# A nanobody against a P-II family nitrogen regulator

The target, a P-II family nitrogen regulator from Aeriscardovia sp.: MMMVEAIVRVEKLEEVKKCMAGLGINGFTISSCFGYGEEEGPREEYRGRRYDSDLIERMKVEVVCGSVEEATAISSSLSDALSTGRPGDGMVFSFPLSSYSKIRK

The starting nanobody binder: QVQLVESGGGLVQAGGSLRLSCTASGRTSGLNAIAWFRQAPGKEREFLATVSLRGGATYYMDSVKGRFTISRDKGKNTVYLQMDSLKPEDTAVYYCTAFSRDPDLESYWGQGTQVTVSS

Modelled complex:
């Protein structure tokens, strides 16, 4: 079992849904998060003062899948569909799970 | 167990077309999707396209979008890859595989089918 985790722009949810539909994935988890790093948000001015946004809201997408091949397909699809070529496109990760179980009895 | 067999490869001139087949056998009821990959000599295996077995939705990588089309044969466990406007860069061994969340199901890579596109 593999985990695929993506940190992407919050406005890209519909594109994520399209990728998952094509892959036959019915369930994935979305959470809000904030990123800090080289891809800082735009600086804003208000009444002559500059404001730095040190944290940028992102969407974290998490999907458990059955194989490295499926993880590759998910990662490739998300990278392809969500890329704009500009800073802030995000990151996608995949890693093996040591265990996986459903909580529902 | 799930077994997948690819067929339909061959030699074709640039600009030509081929249709590949992927036939699944065994415990196919737990499959979510069928996907196509390819591997050129000396390169890593590359994901190309997928079709959901639940709703029929498809996804294509930009490198093949508009040229490659996946279709399914209802009533058979067969998925086709129609490849049009072929380029020499499409030369590779083409593989299909299946995705499943059932831990008791395994999918194997077959021998693949060779596609060679001459200029």
């Amino acid at each position: 079992m593999m985990m695929v985790e993506a940190i992407v722009r919050v406005e890209k949810l519909e594109e994520v849904k399209k990728c998952m539909a094509g892959l036959g994935i019915n369930g994935f988890t979305i959470s809000s998060c904030f990123g800090y790093g080289e891809e800082e948000g735009p600086r804003e001015e208000y009444r002559g003062r500059r404001y730095d946004s040190d944290l940028i809201e992102r969407m974290k997408v998490e999907v458990v899948c059955g194989s490295v091949e499926e993880a590759t397909a998910i990662s490739s699809s998300l990278s392809d569909a969500l890329s704009t070529g500009r800073p802030g496109d995000g990151m996608v990760f995949s890693f093996p799970l040591s265990s996986y179980s459903k909580i529902r009895k | 167990q799930v077994q997948l067999v690819e067929s339909g490869g061959g030699l074709v001139q640039a600009g030509g077309s081929l249709r590949l087949s992927c036939t699944a056998s065994g415990r196919t009821s737990g499959l979510n999707a069928i996907a196509w990959f390819r591997q050129a000599p000396g390169k890593e295996r590359e994901f190309l396209a997928t079709v959901s077995l639940r709703g029929g939705a498809t996804y294509y990588m930009d490198s093949v979008k508009g040229r490659f089309t996946i279709s399914r044969d209802k009533g058979k466990n067969t998925v086709y890859l129609q490849m049009d406007s072929l380029k020499p860069e499409d030369t590779a061994v083409y593989y299909c595989t299946a995705f499943s969340r059932d831990p008791d199901l395994e999918s194997y890579w077959g021998q693949g089918t060779q596609v060679t596109v001459s200029s």

The site spans two target helices, around Cys19 to Leu23 and Glu69 to Ala81, along with a neighboring strand and loops. The binder meets it with all three CDR loops and some framework residues. Numbering is sequential along each chain.

Structures and outcomes alike are computed, with each change judged from a predicted complex and nothing measured. Every variant is compared with the parent, the best design up to that point.

## CDR3 and the start of CDR2

What does P103Y do in CDR3? Predicted affinity is essentially unchanged. Binder Pro103 has no steady contact, whereas tyrosine reaches the target's Met1 and Gly66. The extra contact brings no evident benefit, and proline stays.

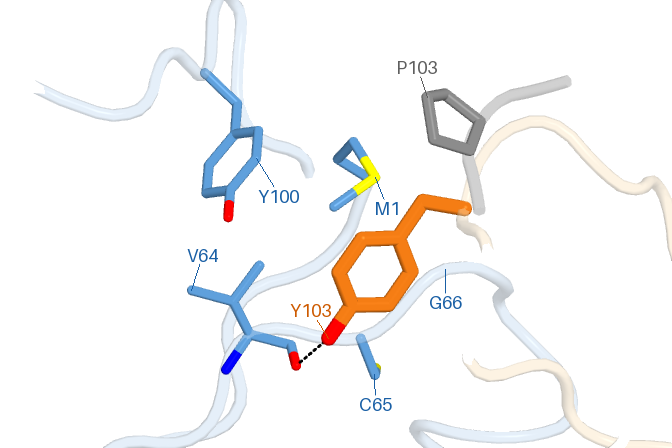
P103Y near target Met1, Gly66 and Tyr100, with the old side chain gray, the new one orange and target residues blue. In every panel, a dashed line is a polar contact in that particular model; the discussion ignores those that don't recur across predictions.

How does V51L fare in CDR2? The modelled interface is about as good as before, so valine stays. Both side chains only graze target Gly22. Binder Tyr59 gains contact with that glycine, while binder Asn32, Ala33 and Ser52 lose contacts along the target's Gly22 to Gly24.

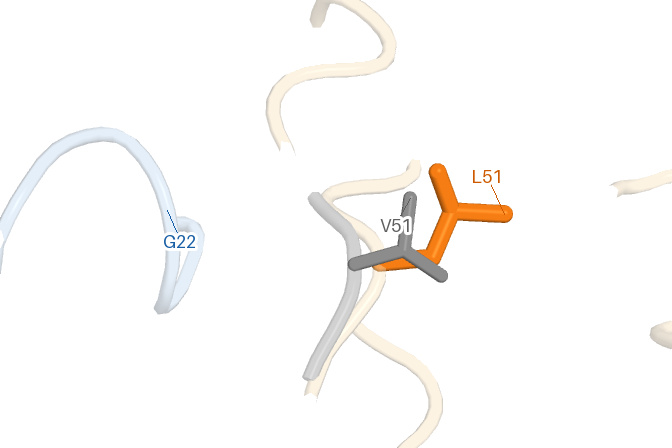
V51L beside target Gly22.

What happens with F99Y in CDR3? Predicted affinity is much lower, and the change is dropped. Tyrosine lies against the same target residues as binder Phe99: Leu23, Glu69, Glu70 and Ala73. Nearby, binder Phe37 loses target Glu69 and binder Ser52 settles against target Gly22. These shifts hardly explain so large a loss, but the hydroxyl may be hard to accommodate in a snug site.

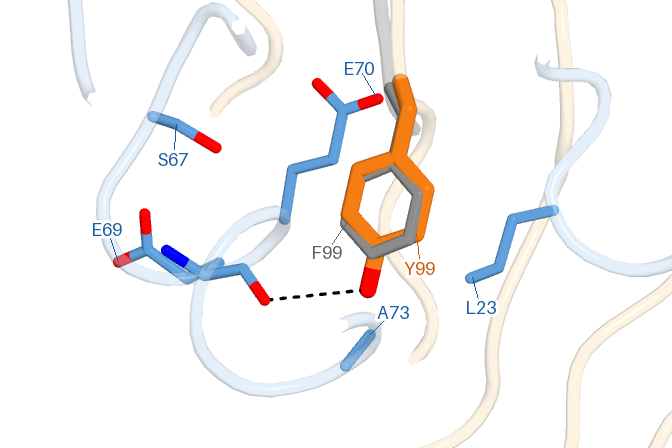
F99Y among target Leu23, Glu69, Glu70 and Ala73.

And F99K, at the same position? It is computed to be strongly unfavorable and is discarded. The ring's contacts give way to a complex that cannot be placed reliably. Although target Glu69 and Glu70 offer opposite charges, a flexible amine probably cannot replace a nonpolar ring against target Leu23 and Ala73.

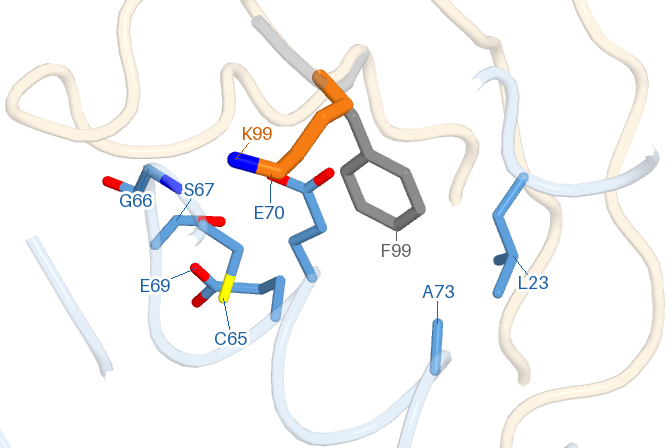
F99K laid onto the parent's pose, near target Leu23, Glu69, Glu70 and Ala73.

What about F99R? The modelled interface deteriorates sharply, again with no trustworthy pose, and binder Phe99 stays. All three replacements add a polar or charged tip, which suggests that this spot needs a wholly nonpolar side chain.

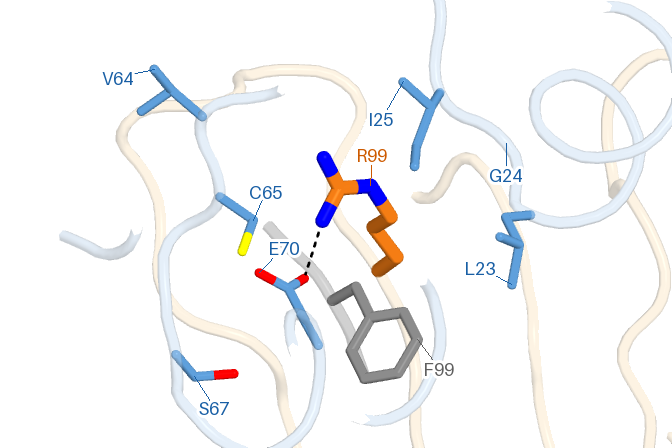
F99R with target Leu23, Cys65, Ser67 and Glu70.

## Along CDR2

What follows from Y59R? Predicted affinity holds about level, and tyrosine is kept. Binder Tyr59 rests against target Cys19, Ser77 and Ala81, hydrogen bonding to Asp80 and the backbone of Ser77 and Ala81. Arginine keeps the Ser77 bond, touches Gly22 and forms a salt bridge with Asp80. That may offset losing Cys19 and Ala81, along with the contacts of binder Asn32, Ala33 and Ser52.

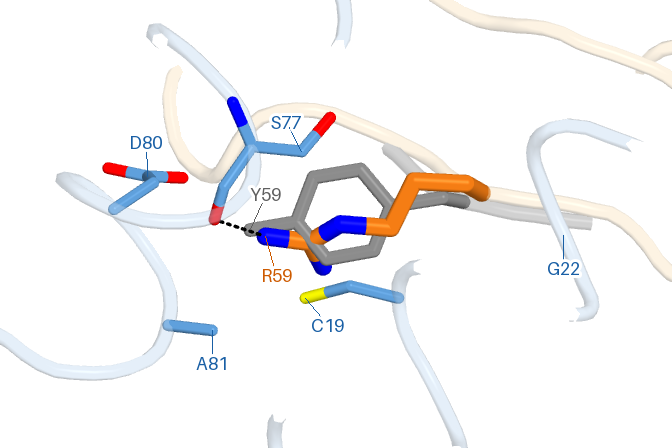
Y59R among target Cys19, Gly22, Ser77, Asp80 and Ala81.

Does R54K make a difference? It is computed to be neutral and is not kept. Binder Arg54 only brushes target Gly24 and Asn26, and lysine brushes Asn26 alone. Exchanging positive side chains at the periphery seems to matter little.

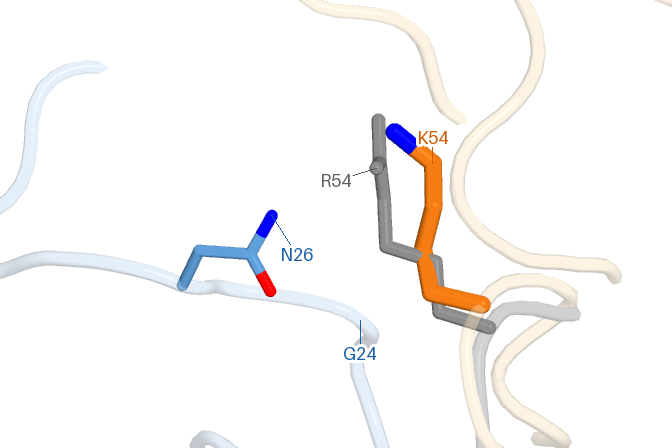
R54K near target Gly24 and Asn26.

What is the effect of T58Y? The modelled interface improves, and this variant becomes the parent. Threonine and tyrosine both make only glancing contact with target Gly22, so the contacts do not explain the gain.

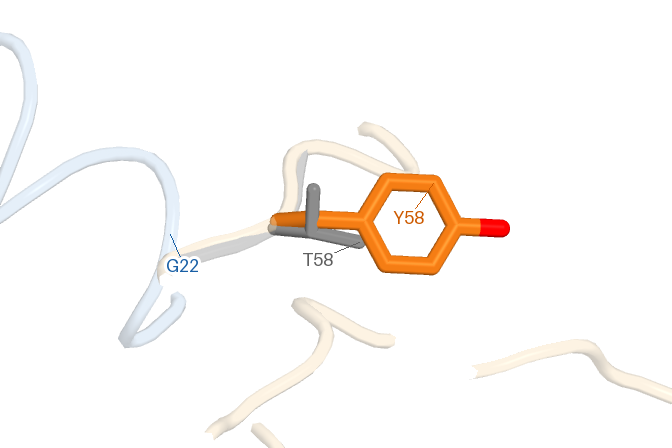
T58Y beside target Gly22.

## CDR1 and CDR3

How does N32S turn out in CDR1? No real change in affinity is predicted, so asparagine remains. Binder Asn32 sits against target Gly24, while the shorter serine merely skims Leu23, Gly24 and Glu70. Binder Phe99 also loses target Leu23, at no apparent cost.

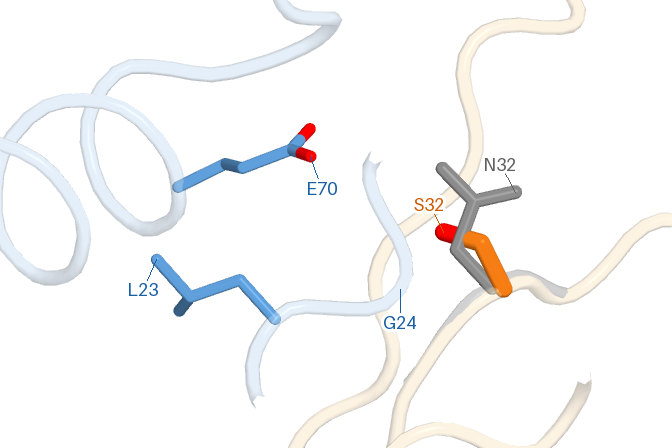
N32S near target Leu23, Gly24 and Glu70.

What does L105Y do in CDR3? It is expected to enhance affinity and is carried forward with T58Y. Neither leucine nor tyrosine holds a steady target contact here. However, binder Asn32 gains hydrogen bonds to target Glu70 and the backbone of Leu23, so the effect may be indirect, through how the loops settle.

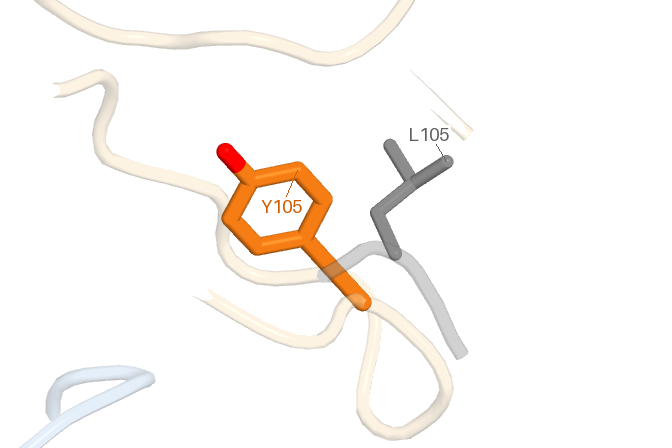
L105Y, with no target residue close enough to draw.

## CDR2 against the target helices

What comes of S52N? Predicted affinity is lower, and serine stays. Asparagine preserves the backbone-to-backbone hydrogen bond from binder position 52 to target Gly22, adds a bond to the backbone of Ala21, and presses against Gly22 and Gly24. Yet binder Asn32 loses its hydrogen bonds and binder Ala33 leaves target Leu23. The larger side chain may gain its contacts at the expense of CDR1.

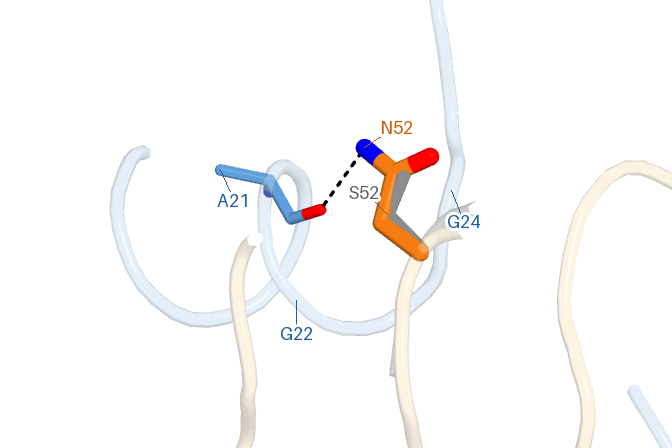
S52N against target Ala21, Gly22 and Gly24.

How does the binder respond to T50D? The change is expected to reduce affinity greatly and is rejected. In the parent, binder Thr50 lies against target Gly22 and Leu23 and hydrogen bonds to the Gly22 backbone. With aspartate, no dependable pose emerges. A carboxylate would probably be costly to bury there, and it lacks threonine's hydrogen bond donor.

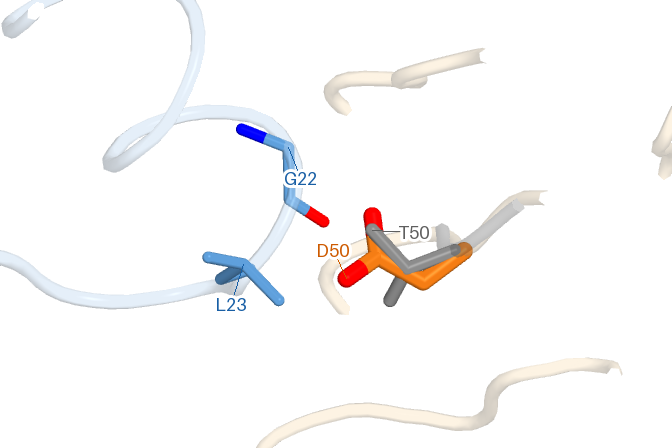
T50D laid onto the parent's pose, beside target Gly22 and Leu23.

What happens with Y59D? The modelled interface deteriorates, so tyrosine remains. Aspartate hydrogen bonds to target Ser77 but gives up the ring's contacts with Cys19 and Ala81 and its bond to Asp80, while binder Met61 picks up target Ser77. Since arginine is tolerated, this position seems to suit a long hydrogen bond donor better than a short acid near target Asp80.

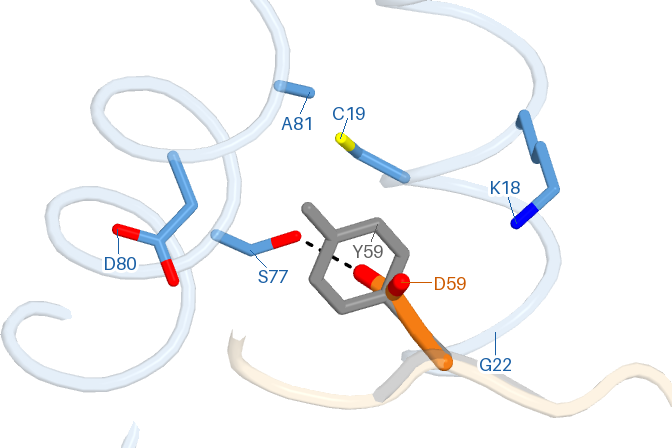
Y59D among target Cys19, Ser77, Asp80 and Ala81.

## The CDR3 and CDR1 rim

What does R101M do in CDR3? Predicted affinity barely moves, and arginine is retained. Binder Arg101 forms a salt bridge with target Glu70, bonds to the Val64 backbone and touches Cys65. Methionine instead nestles against the target's Met1, Val64, Cys65 and Tyr100. Nonpolar contact apparently compensates for the lost polar bonds.

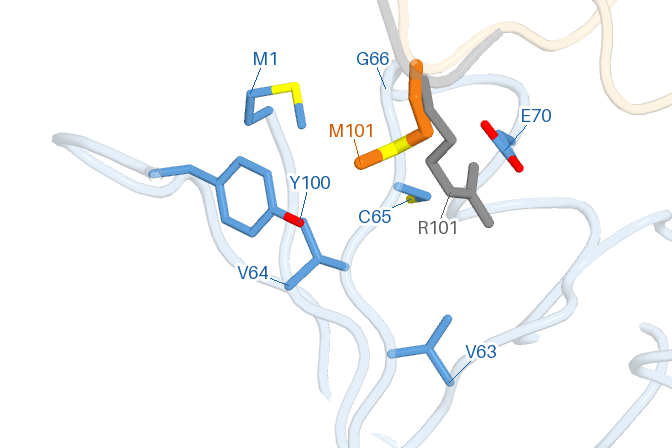
R101M among target Met1, Val64, Cys65, Glu70 and Tyr100.

How does S107T fare in the same loop? It is computed to be favorable and joins T58Y and L105Y in the parent. Binder Ser107 hydrogen bonds to target Glu69, whereas threonine bonds to Ser67 and fits against it. Binder Tyr105 now reaches target Met1, and binder Tyr59 bonds to the target's Ala81 backbone. Binder Asn32 trades its bonds to target Leu23 and Glu70 for the Gly24 backbone, and binder Phe99 loses target Leu23. The added methyl group may help seat CDR3.

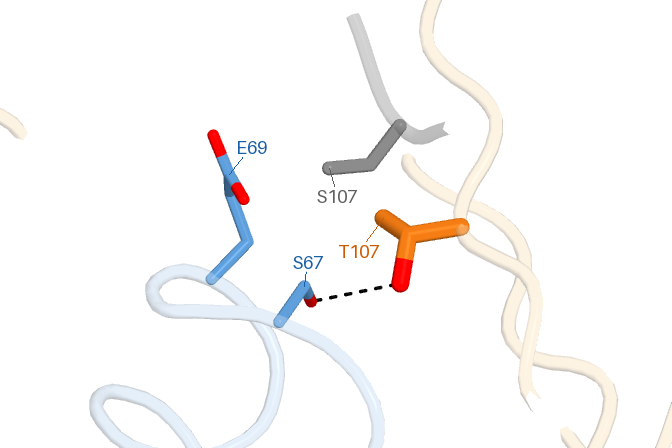
S107T beside target Ser67 and Glu69.

What about G30I in CDR1? The modelled interface neither improves nor deteriorates appreciably, and glycine stays. Neither residue touches the target steadily. Binder Lys65 moves away from the like charge of target Lys18, without evident benefit.

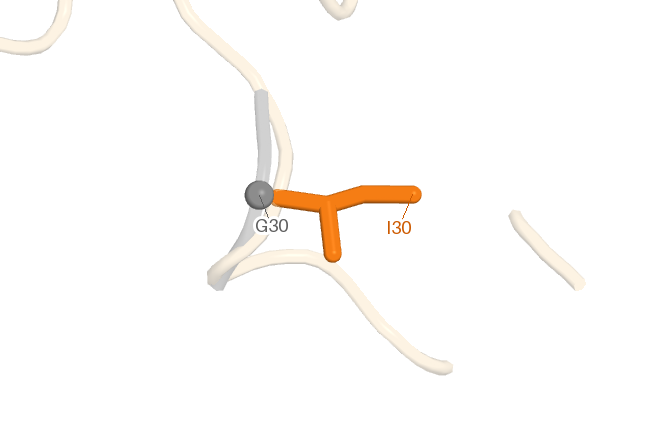
G30I, with no target residue near enough to show.

Does P103E matter in CDR3? It is expected to leave affinity about the same and is not adopted. Glutamate, like proline, finds no lasting partner, though binder Arg101 lies more closely against target Glu70. As tyrosine is also neutral, this position appears permissive.

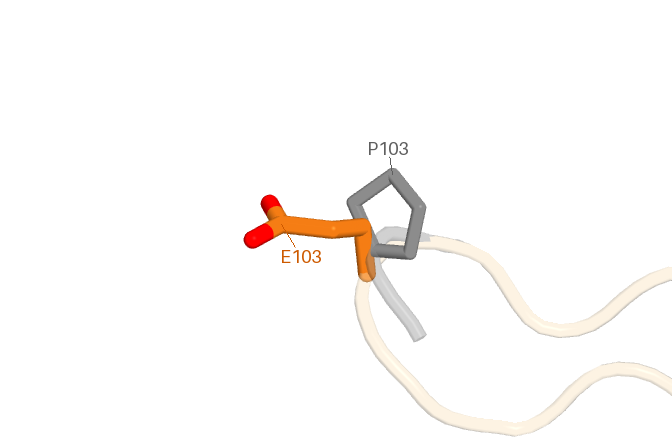
P103E, with no target residue within drawing range.

## The whole interface

The best design carries T58Y, L105Y and S107T: QVQLVESGGGLVQAGGSLRLSCTASGRTSGLNAIAWFRQAPGKEREFLATVSLRGGAYYYMDSVKGRFTISRDKGKNTVYLQMDSLKPEDTAVYYCTAFSRDPDYETYWGQGTQVTVSS

Its predicted affinity is much higher than that of the starting nanobody, and its interface is modelled with confidence. In this complex, binder Tyr105 lies against the target's Met1, Val64, Cys65, Gly66 and Tyr100.

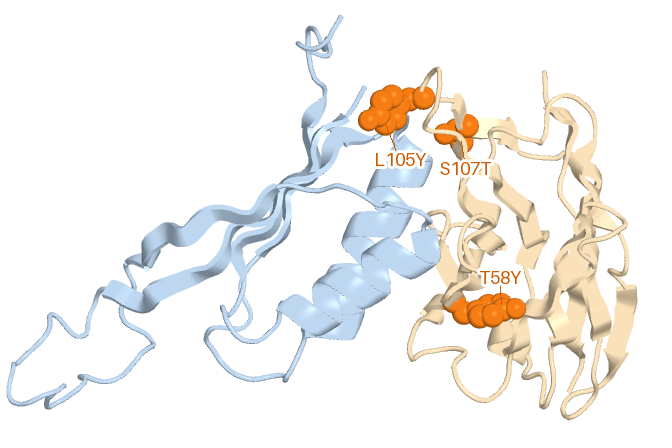
The final complex, with the target pale blue, the binder pale orange and the changed side chains as orange spheres.

The predictions favor a nonpolar ring at binder position 99, against target Glu69, Glu70 and Ala73, and small, uncharged residues at binder positions 50 and 52, beside target Gly22. Binder position 59 suits a long donor, tyrosine or arginine, that reaches target Ser77 and Asp80. Binder framework residues Phe37, Phe47 and Met61 also cover that helix, though they are untested.

At the edges, the models favor tyrosine at binder positions 58 and 105 and threonine at 107, and accept arginine or methionine at 101. They disfavor a hydroxyl or positive charge at 99, aspartate at 50 or 59, and the larger asparagine at 52. Extra contacts alone are no reliable guide to higher predicted affinity.